# Nanobody mutants against an ArsR regulatory protein

The target was an ArsR regulatory protein from Actinomycetota, possibly a single domain of it.

Target sequence: MQPAAETARAVGDPNRLRIAAALLDGDELCVCDTAWVVGASQALVSHHLRQLRGAGVVTSRKDGRMVMYRLSERGRAVLSVLFNLEAEPVSEGADRV

Starting nanobody, numbered sequentially along the chain: QVQLVESGGGMVQPGGSLRLSCAASGFTVSSHMMSWVRRAPGKGPEWVSTIFTPGGLTSYADSVKGRFTISRDNAKNTLYLQMNSLKPEDTALYYCARLAFPEGGGRQDHWGQGTQVTVSS

Predicted starting complex, target first:
Amino acid sequence: MQPAAETARAVGDPNRLRIAAALLDGDELCVCDTAWVVGASQALVSHHLRQLRGAGVVTSRKDGRMVMYRLSERGRAVLSVLFNLEAEPVSEGADRV
Amino acid sequence: QVQLVESGGGMVQPGGSLRLSCAASGFTVSSHMMSWVRRAPGKGPEWVSTIFTPGGLTSYADSVKGRFTISRDNAKNTLYLQMNSLKPEDTALYYCARLAFPEGGGRQDHWGQGTQVTVSS
């Protein structure tokens, strides 16, 4: 199995990318909160979350009656690279312009 | 202390444009998911748009896609909603919201007072 290729395919979809970004920003979300922030139905979001989980991009846990999703370690690493997110500004403080 | 102050609302004819502003203090806008939400008379809140912390990644309700643009100016710590081709059904009180999801729930932890948009001929 080639986890890198599977991961790339999983996050290459615009909807899955937005869902993954929501989890990056929100840390851990249920389906309903994720659906709300990305503007998609809960059914569609649930489908995409299952695909992301199958690819190892997200993990889930039960919290009472809800299933909560978060990025896995691999998922966070991939999204950091894809978005070119700054780990932190070191000296200049800004990359605006 | 977190504060959000919306402005830029007003009366406009159908087809017109407005730009809403949301001046933030007490936190950095670019470090949070931010949204615009609107409430039409007699209706509950309706999500309009989200801007995510990765620059350029946004989402929109189907009812506003292609007409509204969410953006932010990090130097001014301000969120914007550019509204074009306005329709009477866009009439609502518009709020900006900071999104936070403390352990297992919650979509927002702070709202502004709102700015009224009225679209009528």

All structures and effects described here were computationally predicted, and binding was never measured.

## CDR2 and its neighbouring loops

With the binder swap Ser59Arg, predicted binding was far weaker than for the starting nanobody. Ser59 had hydrogen-bonded to the backbone of target Val37 and rested against target Val38, whereas the mutant could not be placed reliably. Arginine was probably too long for such a close approach to the backbone.

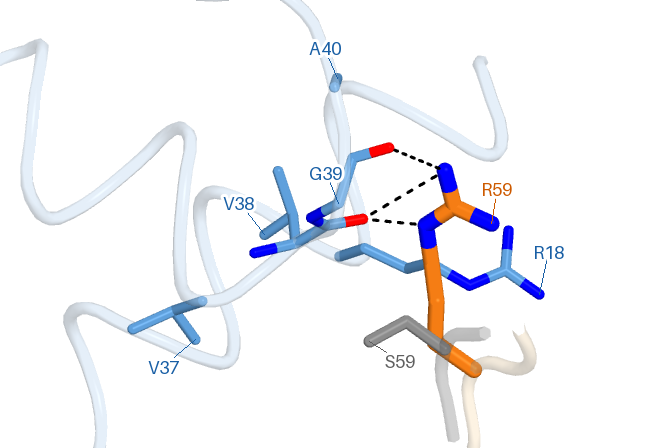
Ser59Arg near target Val37 and Val38, with the old side chain gray, the new one orange and target residues blue. Here and below, any dashes link polar atoms that lie close in one sampled model; only those that persist from model to model count as bonds in the text.

The triple mutant Met33Tyr, Ser59Phe and Arg107Trp came out far behind in the prediction. Originally, Met33 lay against target Asp25, Ser59 against target Val37 and Val38, and Arg107 against target Trp36. No dependable pose emerged with the three aromatic rings, which may have crowded the interface, although their effects could not be separated.

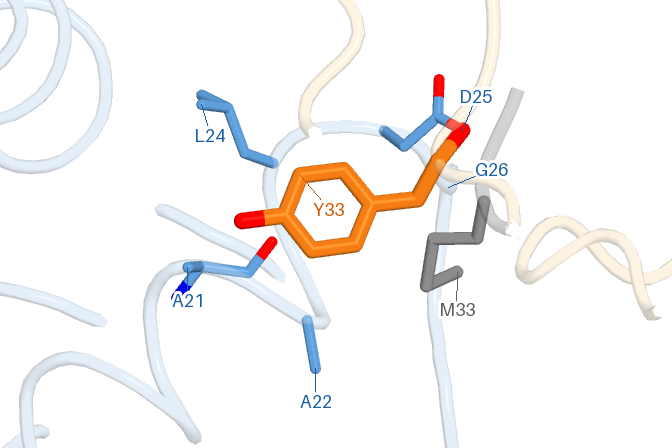
Met33Tyr with target Ala21, Ala22 and Asp25.

Glu103Arg was predicted to bind better and became the working design, the best so far and the basis for subsequent swaps and comparisons. Neither side chain made a lasting contact from this CDR3 position, so contacts did not explain the gain. A longer-range effect of reversing the charge was one possibility.

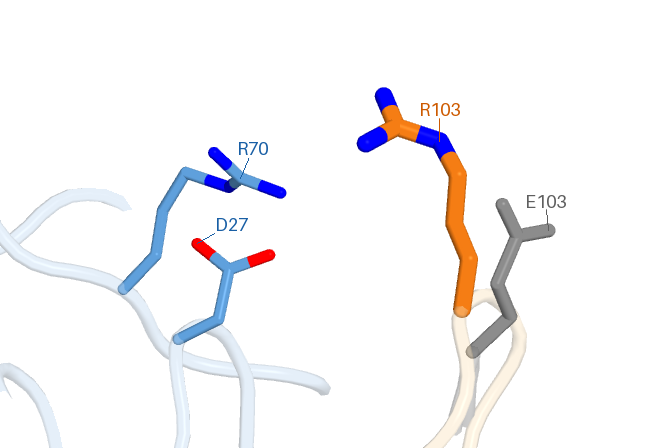
Glu103Arg with target Asp27 and Arg70.

Leu57Asp, in CDR2, was greatly inferior by the score. Leucine had leaned on target Leu17 and Arg18, and with aspartate the binding mode became uncertain. Any attraction to the arginine apparently failed to repay the loss of nonpolar packing.

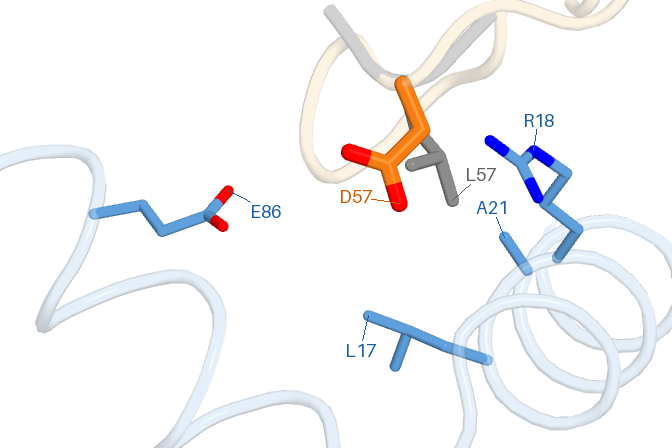
Leu57Asp laid onto the earlier pose, near target Leu17 and Arg18.

Combining Phe52Asp, Ser59Leu and Phe101Leu made predicted binding much weaker. Phe52 had covered target Ala21, Ala22, Val37 and Val38, Ser59 had bonded to the target backbone, and Phe101 had met target Leu29 and Asp33. The mutant had no trustworthy pose. A charge facing a nonpolar patch and a missing hydroxyl were both plausible causes, but neither was isolated.

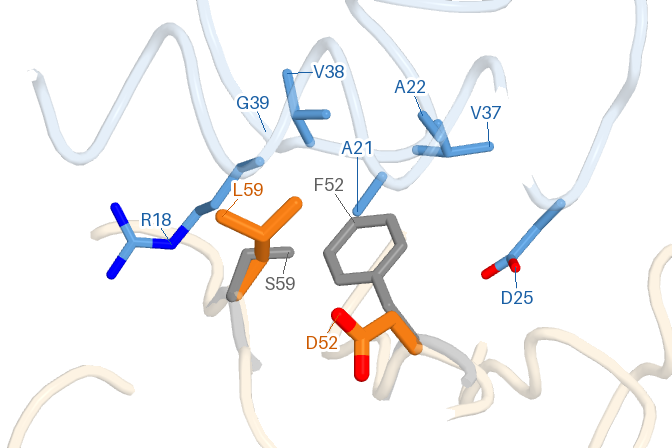
Phe52Asp and Ser59Leu laid onto the earlier pose, near target Ala21, Ala22, Val37 and Val38.

The mutant carrying Thr50Ser, Ser59Thr and Arg103Leu was predicted to bind far worse. Ser50 lost the hydrogen bond that threonine had made to the backbone of target Val37, and binder Phe52 parted from target Val38. Thr59 kept its backbone bond but lay against target Arg18 instead of Val38. Leu103, unlike the arginine, reached target Asp33 and Trp36, with a backbone hydrogen bond to the former. These new contacts seemingly could not offset the other changes.

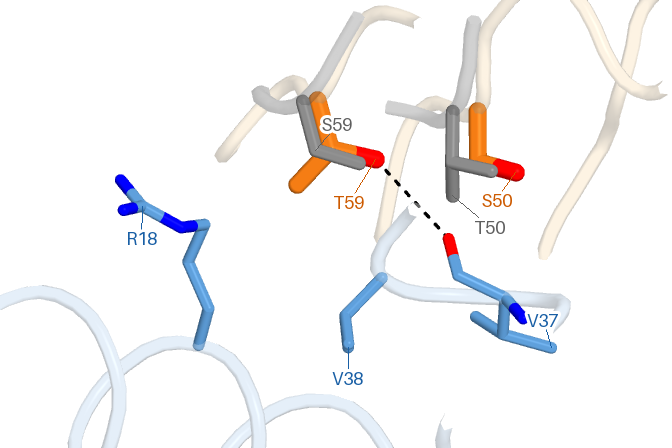
Ser59Thr and Thr50Ser with target Arg18, Val37 and Val38.

Together, Met33His, Leu57Tyr and Leu99Tyr finished far behind the working design in the prediction. Met33 had touched target Asp25 and Val37, Leu57 target Leu17 and Arg18, and Leu99 target Trp36. Rigid rings may have fitted these sites poorly, but without a reliable model of the complex, no single swap could be blamed.

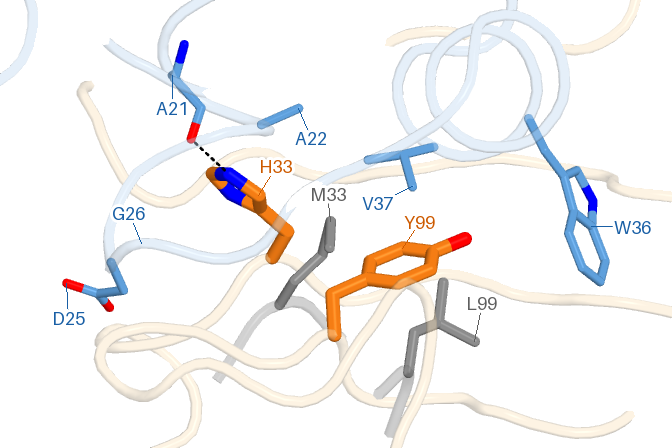
Met33His and Leu99Tyr with target Asp25, Trp36 and Val37.

Predicted binding was weaker with Leu57Gln. Glutamine settled against target Ala21 and Phe83 in place of leucine's partners, Leu17 and Arg18. Taken with the aspartate result, this suggested that the site preferred a nonpolar side chain and tolerated a neutral amide better than a negative charge.

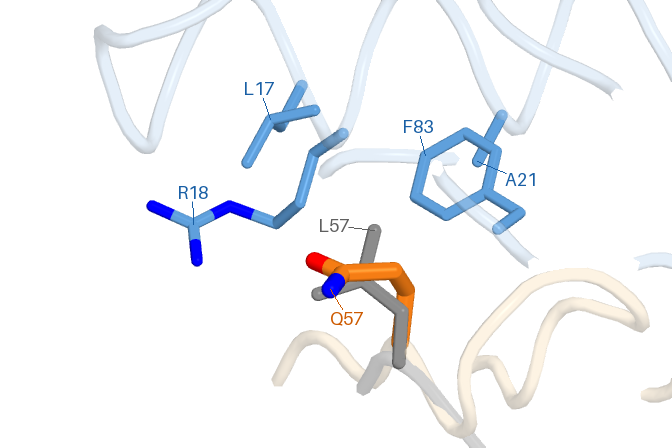
Leu57Gln among target Leu17, Arg18, Ala21 and Phe83.

## The CDR3 loop

Phe101His proved inferior by the score. The phenyl ring had rested on target Leu29 and Asp33, while histidine held no persistent contact. The pose shifted, bringing binder framework residue Pro45 against target Trp36. The smaller, more polar ring was probably a poorer partner for the target leucine.

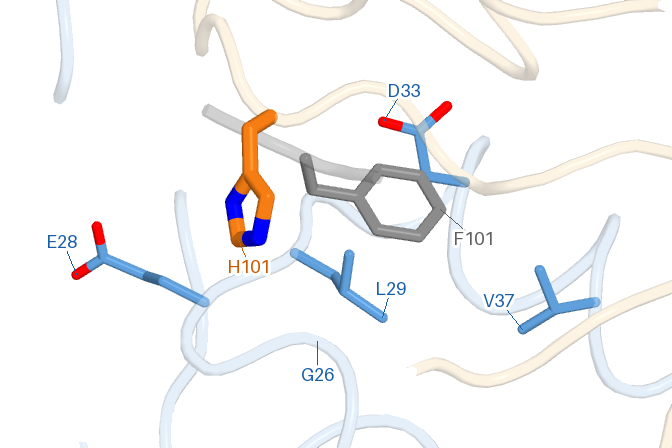
Phe101His with target Leu29, Asp33 and Val37.

Gly104Lys came out behind in the prediction. Glycine had only grazed target Asp63, lysine found no stable partner, and the binder changed its position on the target. So marginal a contact offered little explanation for the loss.

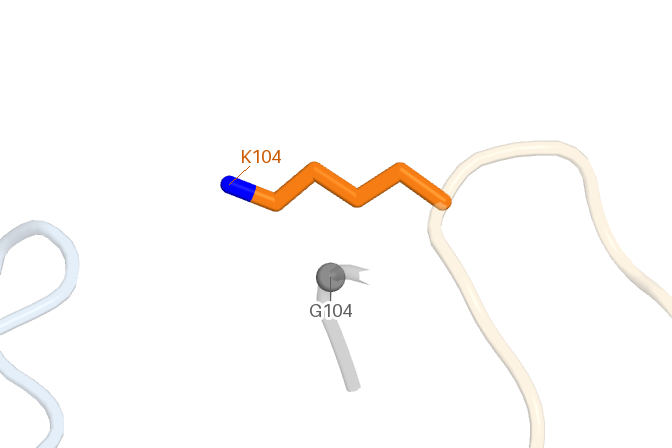
Gly104Lys with the old binder laid onto the new pose and no target residue close enough to draw.

## CDR2 and CDR3 across the target helices

Phe52Arg was predicted to bind much worse. The ring's contacts with target Ala21, Ala22, Val37 and Val38 gave way to an uncertain pose. These small nonpolar side chains offer nothing to balance a buried charge, which likely made arginine a poor fit.

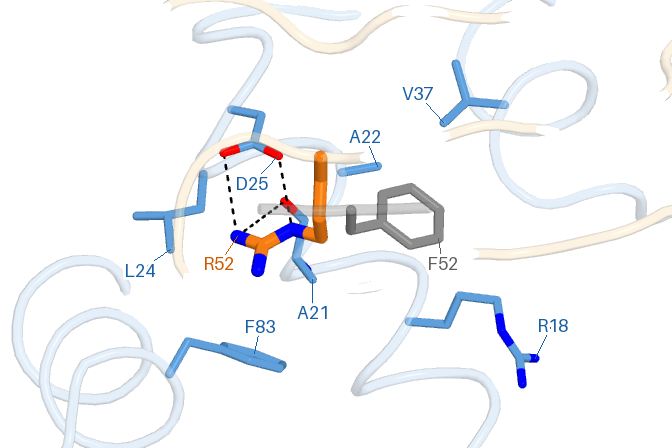
Phe52Arg with target Ala21, Ala22, Asp25 and Val37.

By the score, Ser59Met was far inferior. Methionine lacked the hydroxyl with which serine, tucked against target Val38, had bonded to the backbone of target Val37, and no convincing complex formed. As with arginine, the result pointed to a need for a small hydrogen-bonding side chain.

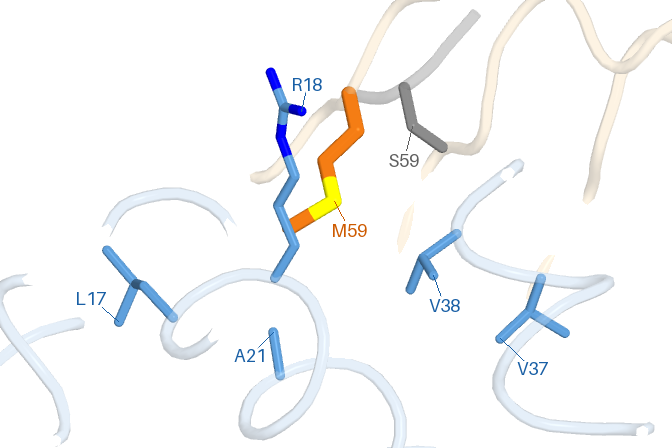
Ser59Met with target Arg18, Val37 and Val38.

Pro54Val came out ahead in the prediction and joined Arg103 in the working design. Proline had contacted target Ala21 and Phe83; valine kept Phe83 and reached Leu24 instead of Ala21. Its branched side chain may have suited this hydrophobic surface better, or removing proline may have relaxed CDR2.

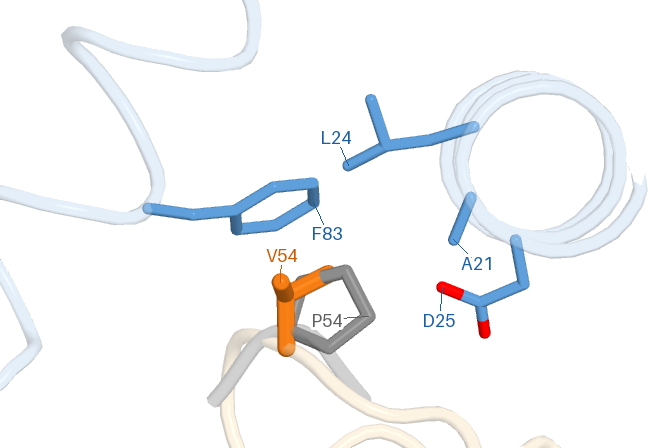
Pro54Val with target Ala21, Leu24 and Phe83.

With Gly55Lys, Thr58Asp and Leu99Glu, predicted binding was stronger, and all three swaps were carried forward. Leu99 had lain against target Trp36 and Val37, whereas Glu99 hydrogen-bonded to the tryptophan, presumably through the indole NH, and still touched the valine. Lys55 made no steady contact where glycine had brushed target Phe83. Position 58 gave up its backbone hydrogen bond to target Arg18, and binder Leu57 gained one.

Elsewhere, binder Thr50 and Phe52 gained packing against target Val37, while binder Val54 and Phe101 lost touch with target Leu24 and Gly26, respectively. The bond to the tryptophan was a plausible contributor, but no swap was tested alone.

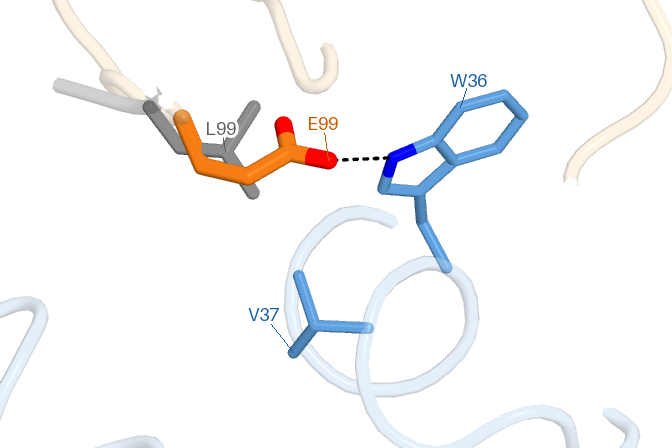
Leu99Glu with target Trp36 and Val37.

Thr50Leu greatly weakened predicted binding. Threonine had sat against target Val37, which the larger leucine scarcely reached. Binder Asp58 gained a backbone bond to target Arg18, but binder Phe52, Val54 and Leu57 lost contact with target Arg18, Leu85 and Leu17, respectively. Leucine therefore seemed to disturb the seating of much of CDR2.

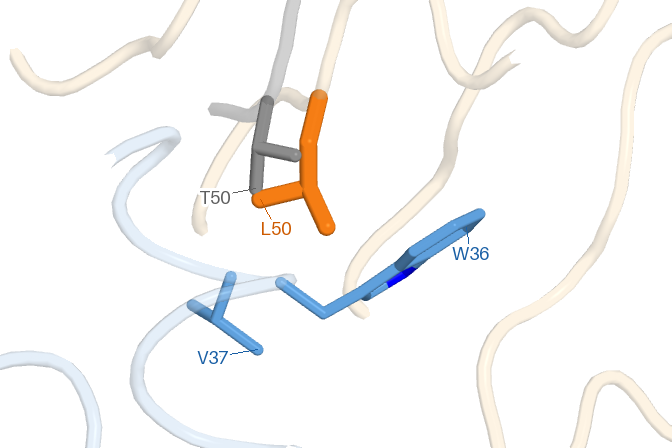
Thr50Leu with target Trp36 and Val37.

The Thr53Lys mutant fell far behind in the prediction. Lysine preserved the packing and backbone hydrogen bond with target Asp25 but lost threonine's side-chain bond to it. No salt bridge appeared despite the opposite charges, suggesting that a well-placed hydroxyl mattered more here than a positive charge.

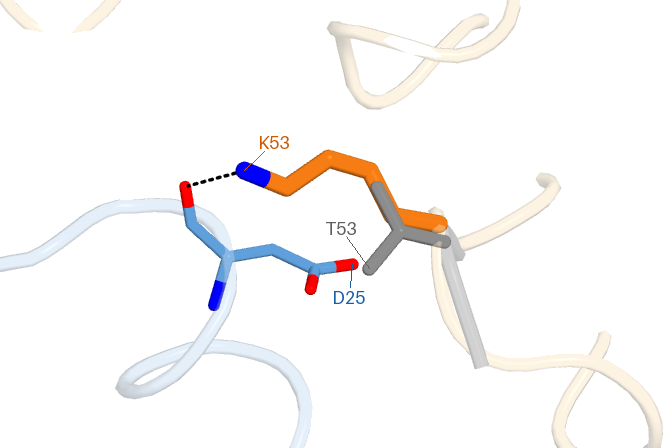
Thr53Lys with target Asp25.

For Phe52Ile, predicted binding was far weaker. In the working design, the ring spanned target Arg18, Ala22 and Val37; with isoleucine, the nanobody had no well-defined placement. Hydrophobicity alone thus appeared insufficient, and the breadth of the flat ring probably mattered too.

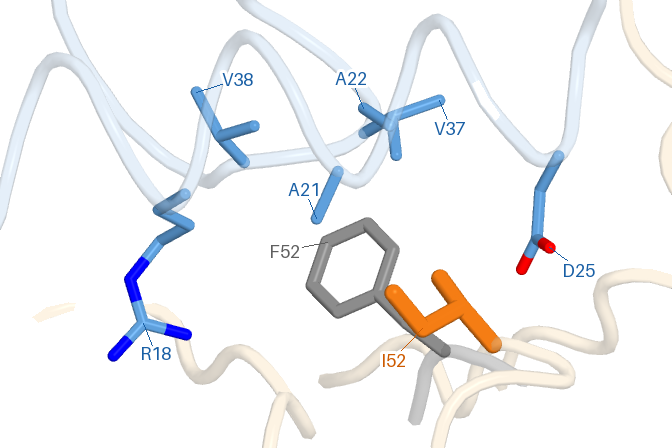
Phe52Ile with target Arg18, Ala22 and Val37.

Gly104Arg was about level with the working design by the score and was not kept. Neither residue engaged the target steadily. Neighbouring binder Arg103 gained a salt bridge to target Asp27 but also approached the like charge of target Arg70, and these effects may have cancelled.

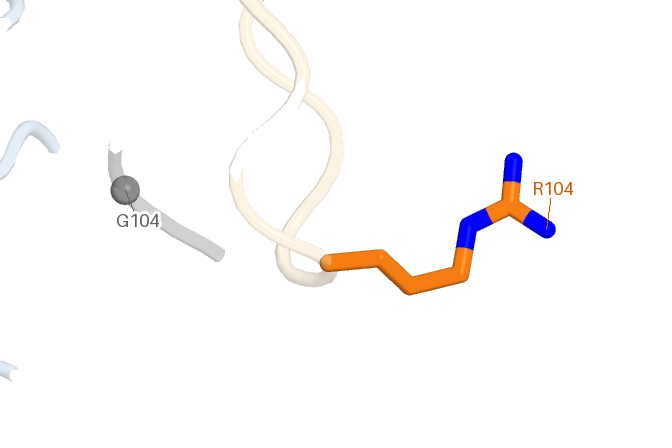
Gly104Arg with the old binder laid onto the new pose and no target residue within drawing range.

The combined reversions Val54Pro, Lys55Gly and Glu99Leu were predicted to bind far worse. Position 54 kept target Phe83 but exchanged Leu85 for Ala21, position 55 remained unengaged, and Leu99 lay against target Trp36 without the hydrogen bond or the Val37 contact. Binder Thr50 also lost its packing on target Val37, and the backbone bond to target Arg18 moved from binder Leu57 to Asp58. This supported the value of Val54, Lys55 and Glu99 as a group without singling out any one.

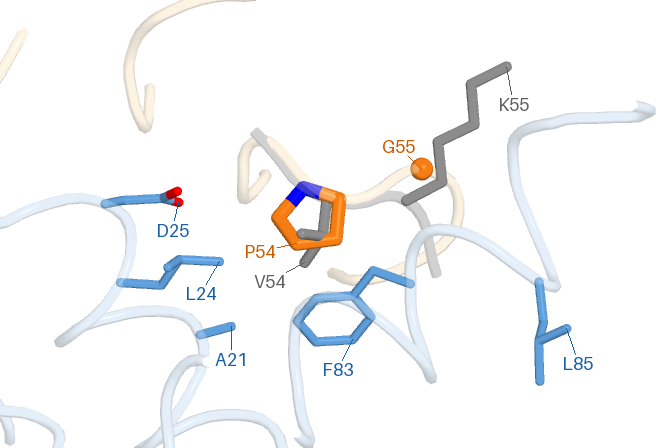
Val54Pro and Lys55Gly with target Ala21, Phe83 and Leu85.

## The interface as a whole

The best design carried Pro54Val, Gly55Lys, Thr58Asp, Leu99Glu and Glu103Arg. It was predicted to bind far better than the starting nanobody, and its interface was modelled with confidence.

Final sequence: QVQLVESGGGMVQPGGSLRLSCAASGFTVSSHMMSWVRRAPGKGPEWVSTIFTVKGLDSYADSVKGRFTISRDNAKNTLYLQMNSLKPEDTALYYCAREAFPRGGGRQDHWGQGTQVTVSS

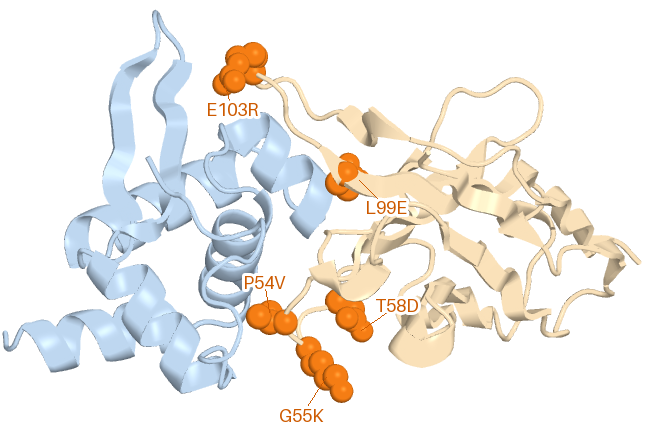
The final complex, with the target pale blue, the binder pale orange and side chains differing from the start as orange spheres.

The predictions favored a binder that combined nonpolar packing with short, well-placed hydrogen-bonding side chains, chiefly in CDR2. They preferred an aromatic ring at binder position 52 over target Arg18, Ala22 and Val37, valine at 54 beside target Phe83, and leucine at 57 against target Leu17 and Arg18. Small hydroxyl-bearing residues suited three sites: Thr53 bonding to target Asp25, Ser59 bonding to the backbone of target Val37, and Thr50 resting against that same valine.

In CDR3, the predictions favored Phe101 against target Leu29 and Asp33, arginine over glutamate at 103 despite no steady contact, and, as part of a group of swaps, Glu99 as a hydrogen-bond partner for target Trp36. Binder Met33 added packing on target Asp25 and Val37, and the binder's own framework residues Val37 and Trp47 met target Trp36.

The changes to avoid, by these predictions, were a charged or aliphatic residue at 52, polar replacements at 57 or 101, extra bulk at 50 or 59, and trading the hydroxyl at 53 for a long, positively charged side chain.